Student: The target is a bacterial ABM domain-containing protein: MKPHESSSSSSHPFRQPVFFLCKSGWPAQNPPQRERTEMELFIFARFHAQPGKENALRETLLEVHTPTRQEAGCLSDDVYHSVRDPQLFYIYSRWKDEAAFNTHVELPHTVRFVEQVEPLIDHLLEVTRAE

The starting design is a 69-residue minibinder: GKIIFSSEEDAEQFERIAEKYKNDTGKKVPFTPNFDGENYEFEFDKNFDSREFLEFYKKELLDDLEPIQ

Predicted starting complex, target first:
């Protein structure tokens, strides 16, 4: 009697989305009721690179930037580096509504970005939402 | 609408920027602050269109930042 146990790692309960790394609601954990609407959503994300990982983080941020700007719900997406602290990077984005951002966080390029960023940062990802 | 911070430093910066907006434009940003033991929330008044202010807020955050190309 042989169970169809495929591989131990393919549908991985051990790989977690970045929202377990985030202090403040990215992705929109326990999002508010959508009855409020069609309000544009601003996202201010701060990334703190491990020492020596700054260039890798920079490249990872630039890699996700192009496909993100192509999403229909993305009104703007810009990537910044701190002039004072080489470890600090930011993505500031604006979305048509919360549903557009919720779609974004599920897309393959975003999921891949989250996985790539996790080993490069040494603080929990700080995400500020405003609407 | 609303904005939510996980740090006191960021919440204090938000308040300073809201005051600067009032001084620069004459427009008060109508919010109610709330701290729930973990997060600092600023809920905008129901009829306030926050978009112009949030663009101003973003631009103020850019002071020490440079774009990556």

How does it sit on the target?

Tutor: The structures and binding outcomes here are all predictions, with no experiment behind them. The binder's first strand pairs with the target backbone at R129 and E131, and its final strand pairs at V79 and H81. Between them, its second helix lies across target F42, F44, Y80 and Y92, and the following loop passes target V83 and R84.

Student: Taking that as the baseline, how does the candidate with I3→A in the binder's first strand fare?

Tutor: Predicted binding is reduced. I3 rests against target T128 and A130, whereas alanine reaches only A130. The binder also shifts, and its L61, L62 and L65 leave target Y92. The larger, branched side chain probably helps seat this strand.

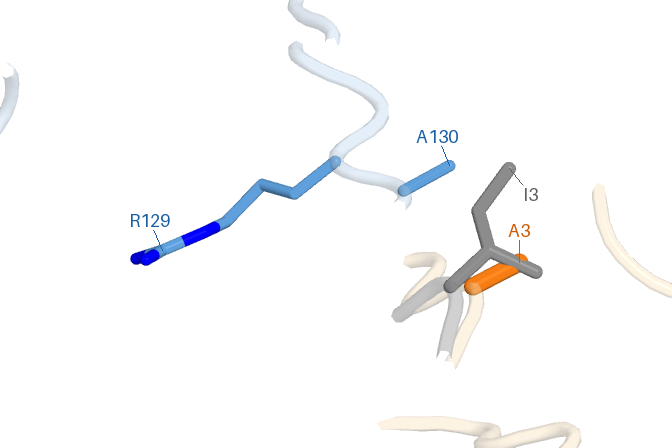
I3→A beside target R129 and A130, with the old side chain gray, the new one orange and target residues blue. Here and below, any dashes link polar atoms that lie close in one sampled model; the text follows the consensus of the predictions, so the two can differ.

Student: What about E66→K in the binder's final strand?

Tutor: That change is predicted to be harmful. Lysine keeps both the backbone hydrogen bond to target H81 and the contact with V83, while the pose moves and binder Q69 picks up target D78. These contacts don't explain the decline.

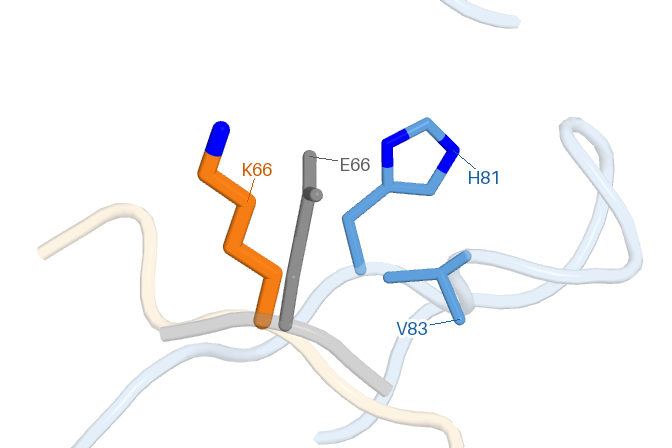
E66→K with target H81 and V83.

Student: And E66→D, which keeps the charge?

Tutor: Predicted binding is reduced here too. The contacts with target H81 and V83 persist, and binder Q69 gains one with target H65. Negative charge alone is apparently not enough. Aspartate is generally less suited to strands than glutamate, but the cause remains unclear.

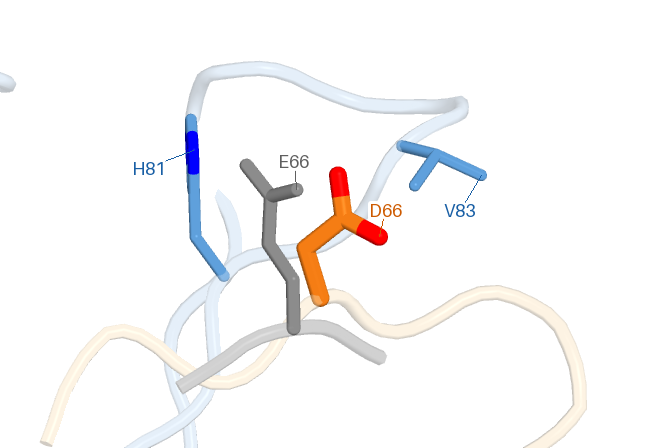
E66→D with target H81 and V83.

Student: What does D64→A do in the loop after the binder's second helix?

Tutor: It greatly reduces predicted binding. D64 lies against target R84, forms a salt bridge with it, and makes a backbone hydrogen bond to target V83. The alanine candidate cannot be placed reliably on the target, which suggests that the charge pair anchors this loop.

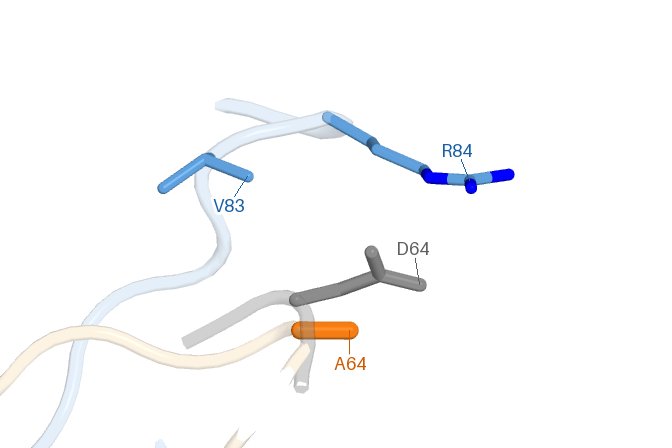
D64→A laid onto the baseline pose, near target V83 and R84.

Student: How about L61→F in that second helix?

Tutor: It is predicted to be harmful. Leucine touches both F44 and Y92 of the target, but phenylalanine keeps only F44. The binder moves, and its L65 also loses target Y92. A rigid ring may fit among these aromatics less easily than leucine does.

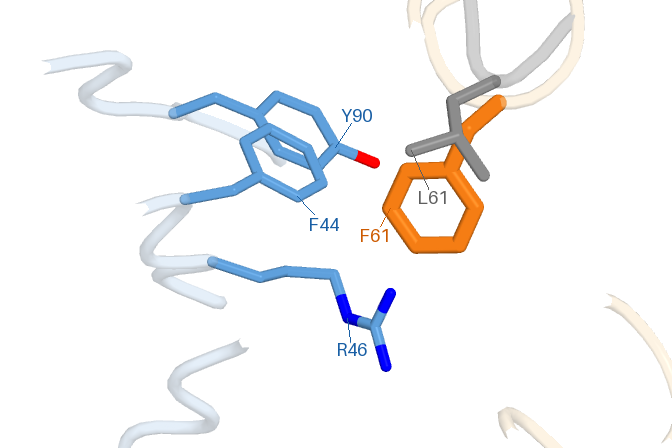
L61→F with target F44, R46 and Y90.

Student: What happens with F44→N, at the binder's own F44 in its third strand?

Tutor: Predicted binding is sharply reduced. This phenylalanine only grazes target E131, and asparagine makes no lasting contact with the target, yet the pose shifts. With so little direct contact lost, a plausible inference is that the ring supports the binder's own fold.

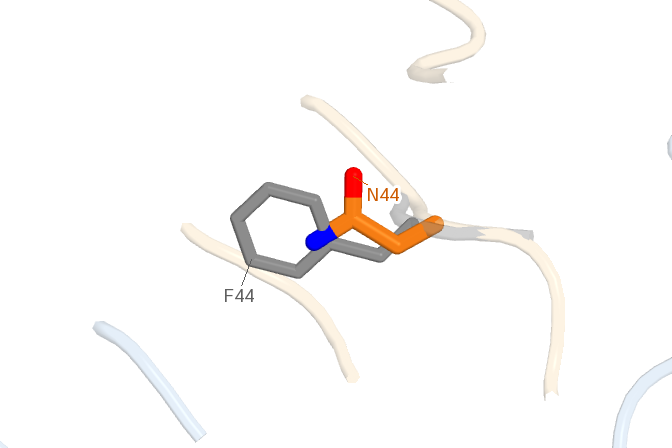
The binder's F44→N, with no target residue near enough to be drawn.

Student: Back in the binder's second helix, what comes of L61→E?

Tutor: This candidate has reduced predicted binding. In a shifted pose, glutamate keeps leucine's contact with target Y92 but loses target F44. Placing a charge against aromatic rings is probably costly. Together with the phenylalanine result, this points to a preference for a nonpolar side chain of leucine's shape.

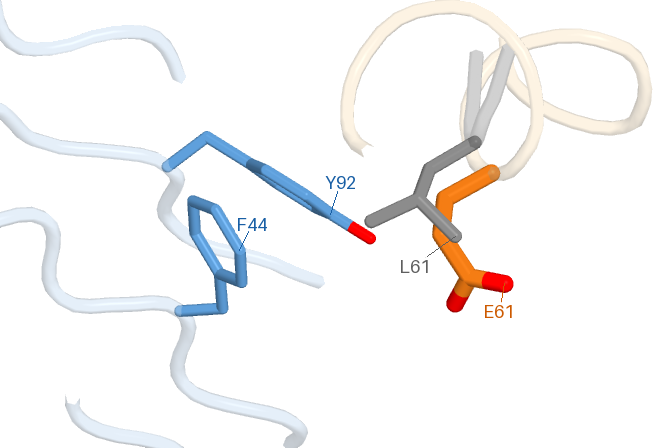
L61→E with target F44 and Y92.

Student: And L54→G, earlier in the same helix?

Tutor: Predicted binding is about unchanged, so the baseline stays. L54 touches target F42, A130 and E131, and glycine holds none of them steadily. The binder shifts, and its L61, L62 and L65 lose target Y92. A residue can evidently sit in the interface without the prediction depending on it.

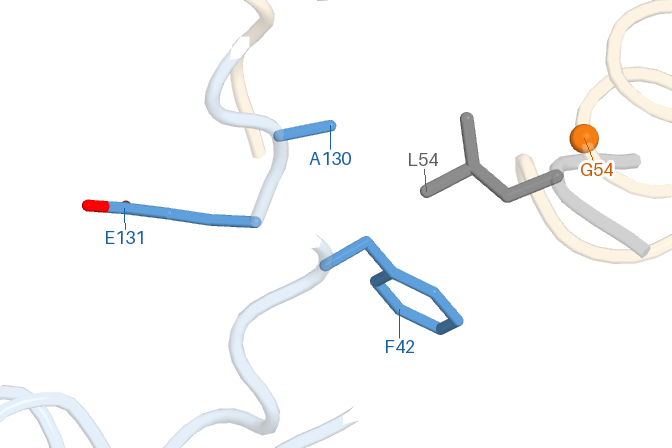
L54→G with target F42, A130 and E131.

Student: What about D10→Q in the binder's first helix?

Tutor: Predicted binding is improved, and this candidate becomes the baseline. D10 forms a salt bridge with target R46 but also sits near the negative charge of target E126. Neutral glutamine gives up the bridge and rests against E126, so relief from repulsion may outweigh the lost attraction. Elsewhere, binder L61 and L62 trade target Y92 for Y90, and binder L65 trades it for target H81, which could also contribute.

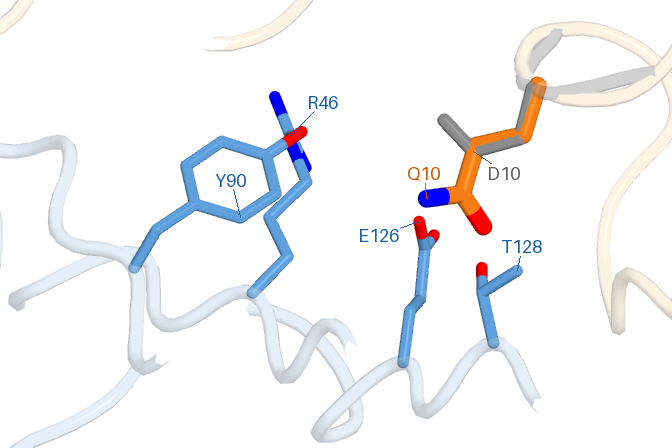
D10→Q with target R46, Y90, E126 and T128.

Student: With Q10 carried forward, how does the binder take D64→Y?

Tutor: The change is predicted to be very harmful. Tyrosine cannot replace the salt bridge to target R84, and no dependable binding arrangement emerges. A small and a large neutral replacement now behave alike, which strengthens the inference that aspartate's charge matters.

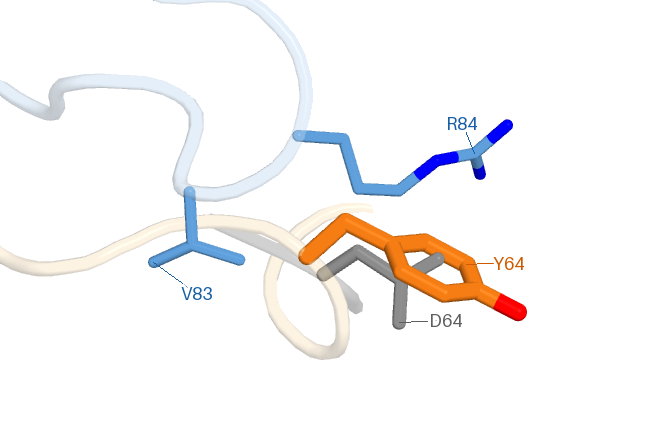
D64→Y with target V83 and R84.

Student: What does the binder's L61→F do on this baseline?

Tutor: It reduces predicted binding by a large margin. Leucine now spans target F44 and Y90, and phenylalanine again keeps only F44. Binder L62 loses target Y90 as well, and binder L65 loses target H81. The ring seems to undo the packing that arrives with Q10.

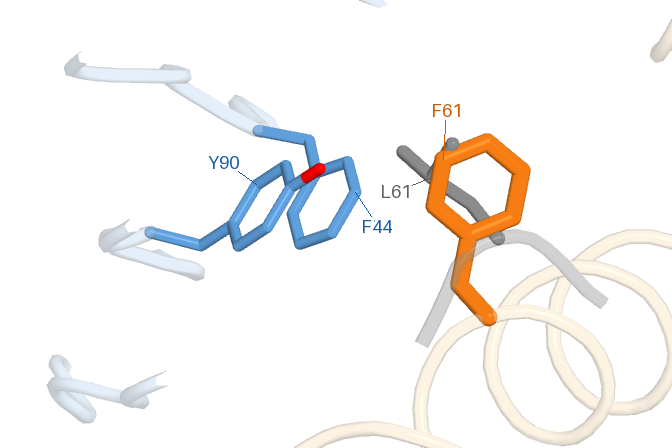
L61→F with target F44 and Y90.

Student: How about F5→S in the binder's first strand?

Tutor: It is predicted to be harmless, though it isn't kept. Serine hydrogen bonds to target T128, where the ring formerly rests. As the pose adjusts, binder S6 and S7 gain hydrogen bonds to target V127 and E126, respectively. Meanwhile binder I3 leaves target T128, and binder Y57 and K58 leave target F44. The gains and losses may roughly cancel.

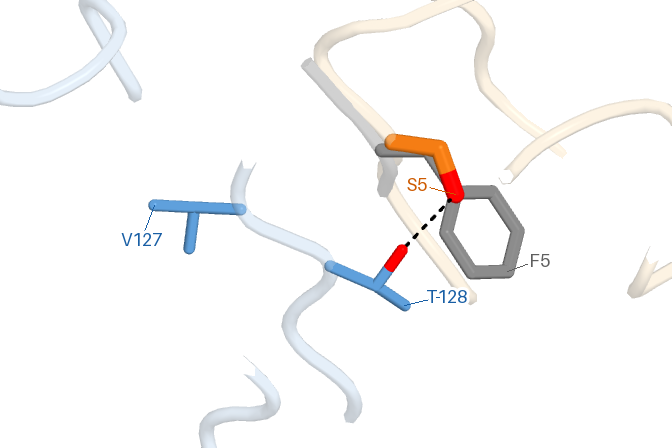
F5→S with target V127 and T128.

Student: And S6→N, in the binder loop just after that strand?

Tutor: Predicted binding is greatly improved, making this the new baseline. In the previous one, S6 only brushes target E126 and V127. Asparagine lies against E126 and hydrogen bonds to the target backbone at L125 and V127, probably because its amide reaches farther than serine's hydroxyl. The pose shifts, and binder S7 also settles against target E126. Binder D64 loses its backbone bond to target V83 but retains the salt bridge.

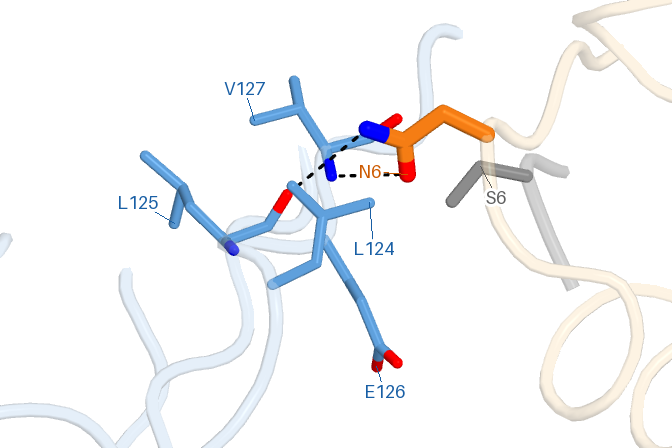
S6→N with target L124, L125, E126 and V127.

Student: With N6 and Q10 in place, what about L65→M in the loop before the binder's final strand?

Tutor: Predicted binding is essentially unchanged, and leucine stays. Methionine preserves the contacts with target Y80, H81, S82 and Y90 and adds F89. In the shifted pose, binder D64 regains its bond to target V83, while binder L62 loses a contact with target Y92. This site seems to accept either nonpolar chain.

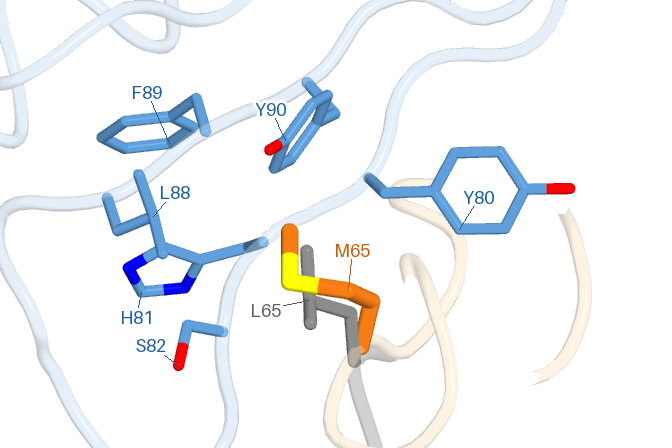
L65→M with target Y80, H81, S82, L88, F89 and Y90.

Student: What does I68→V do in the final strand itself?

Tutor: It is predicted to be strongly harmful. Binder I68 nestles among target R58, L62, V79, H81 and F89. Valine keeps the backbone bond to V79 and most of those neighbors, and adds target Y80, but it no longer reaches F89. The binder shifts, and its L62, L65 and Q69 lose target Y90, H81 and H65, respectively. Isoleucine's extra carbon probably fills the pocket and steadies this end of the binder.

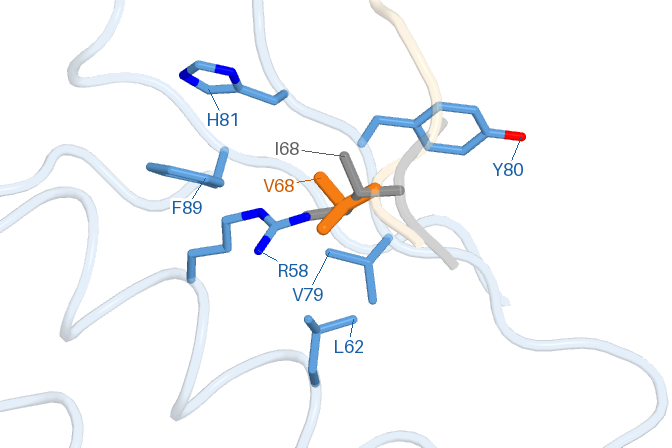
I68→V with target R58, L62, V79, Y80, H81 and F89.

Student: How does L54→I fare in the binder's second helix?

Tutor: It leaves predicted binding about unchanged and isn't adopted. Leucine touches target A130 in this baseline, while isoleucine touches target F42 instead. Binder K2 also moves away from the like charge of target R36, without evident benefit. As with glycine, position 54 appears tolerant.

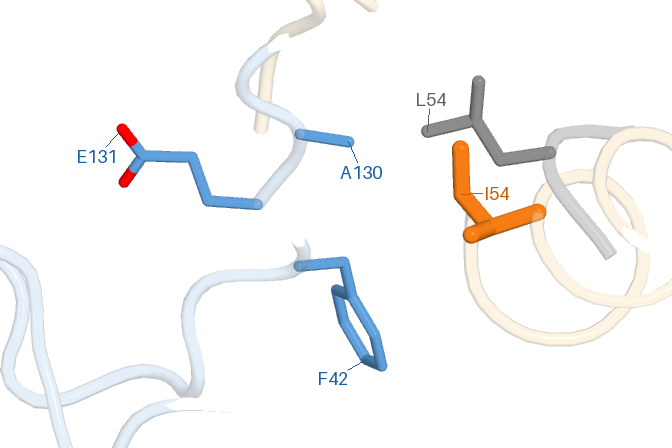
L54→I with target F42, A130 and E131.

Student: And L62→F, at the binder's L62 in that helix?

Tutor: That is predicted to be harmless but no real help, so the baseline stands. Phenylalanine retains leucine's contacts with target Y80, Y90 and Y92 and adds target F44, and binder D64 recovers its bond to target V83. There seems to be room for a ring here, unlike at position 61, but added contacts need not improve the prediction.

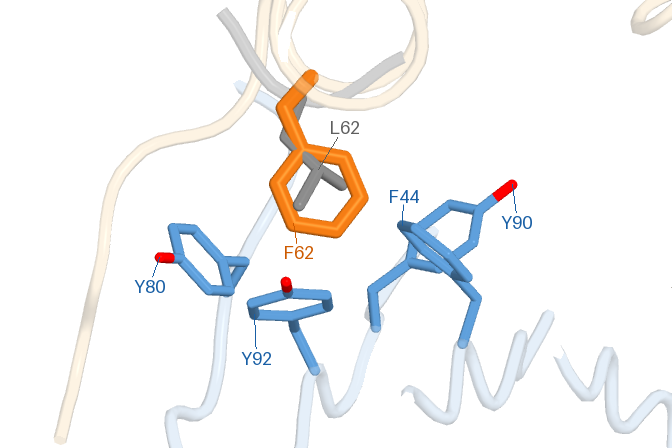
L62→F with target F44, Y80, Y90 and Y92.

Student: Which candidate is best overall?

Tutor: The one carrying D10→Q and S6→N. Its predicted binding is greatly improved over the start, and its interface is modelled with confidence.

Its sequence is: GKIIFNSEEQAEQFERIAEKYKNDTGKKVPFTPNFDGENYEFEFDKNFDSREFLEFYKKELLDDLEPIQ

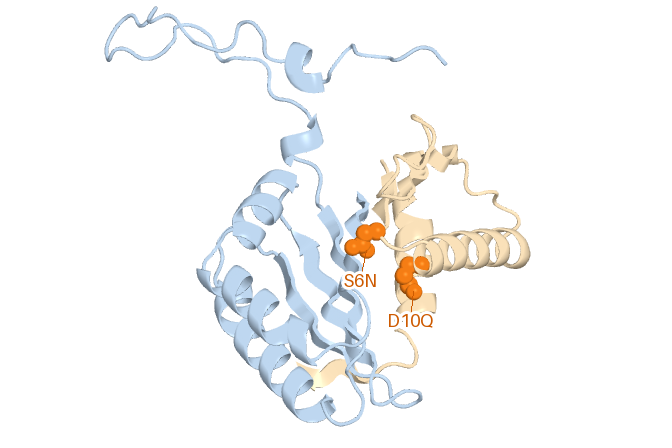
The whole final complex, with the target pale blue, the binder pale orange and the changed side chains N6 and Q10 as orange spheres.

Student: So what does this target want from a binder?

Tutor: The predictions favor strand pairing at both ends of the binder, with nonpolar side chains covering the target's aromatic patch in between. Near target E126 they favor neutral amides: asparagine at binder position 6 to reach the target backbone, and glutamine in place of aspartate at 10. They also favor isoleucine at 3 against target T128 and A130, leucine at 61 against target F44 and Y90, aspartate at 64 facing target R84, and isoleucine at 68 reaching target F89. The binder's F44 and E66 are worth keeping, although their contacts don't show why, while positions 5, 54, 62 and 65 tolerate the replacements tried. The predictions argue against shortening the binder's I3 or I68, putting a ring or an acid at 61, and removing the negative charge at 64.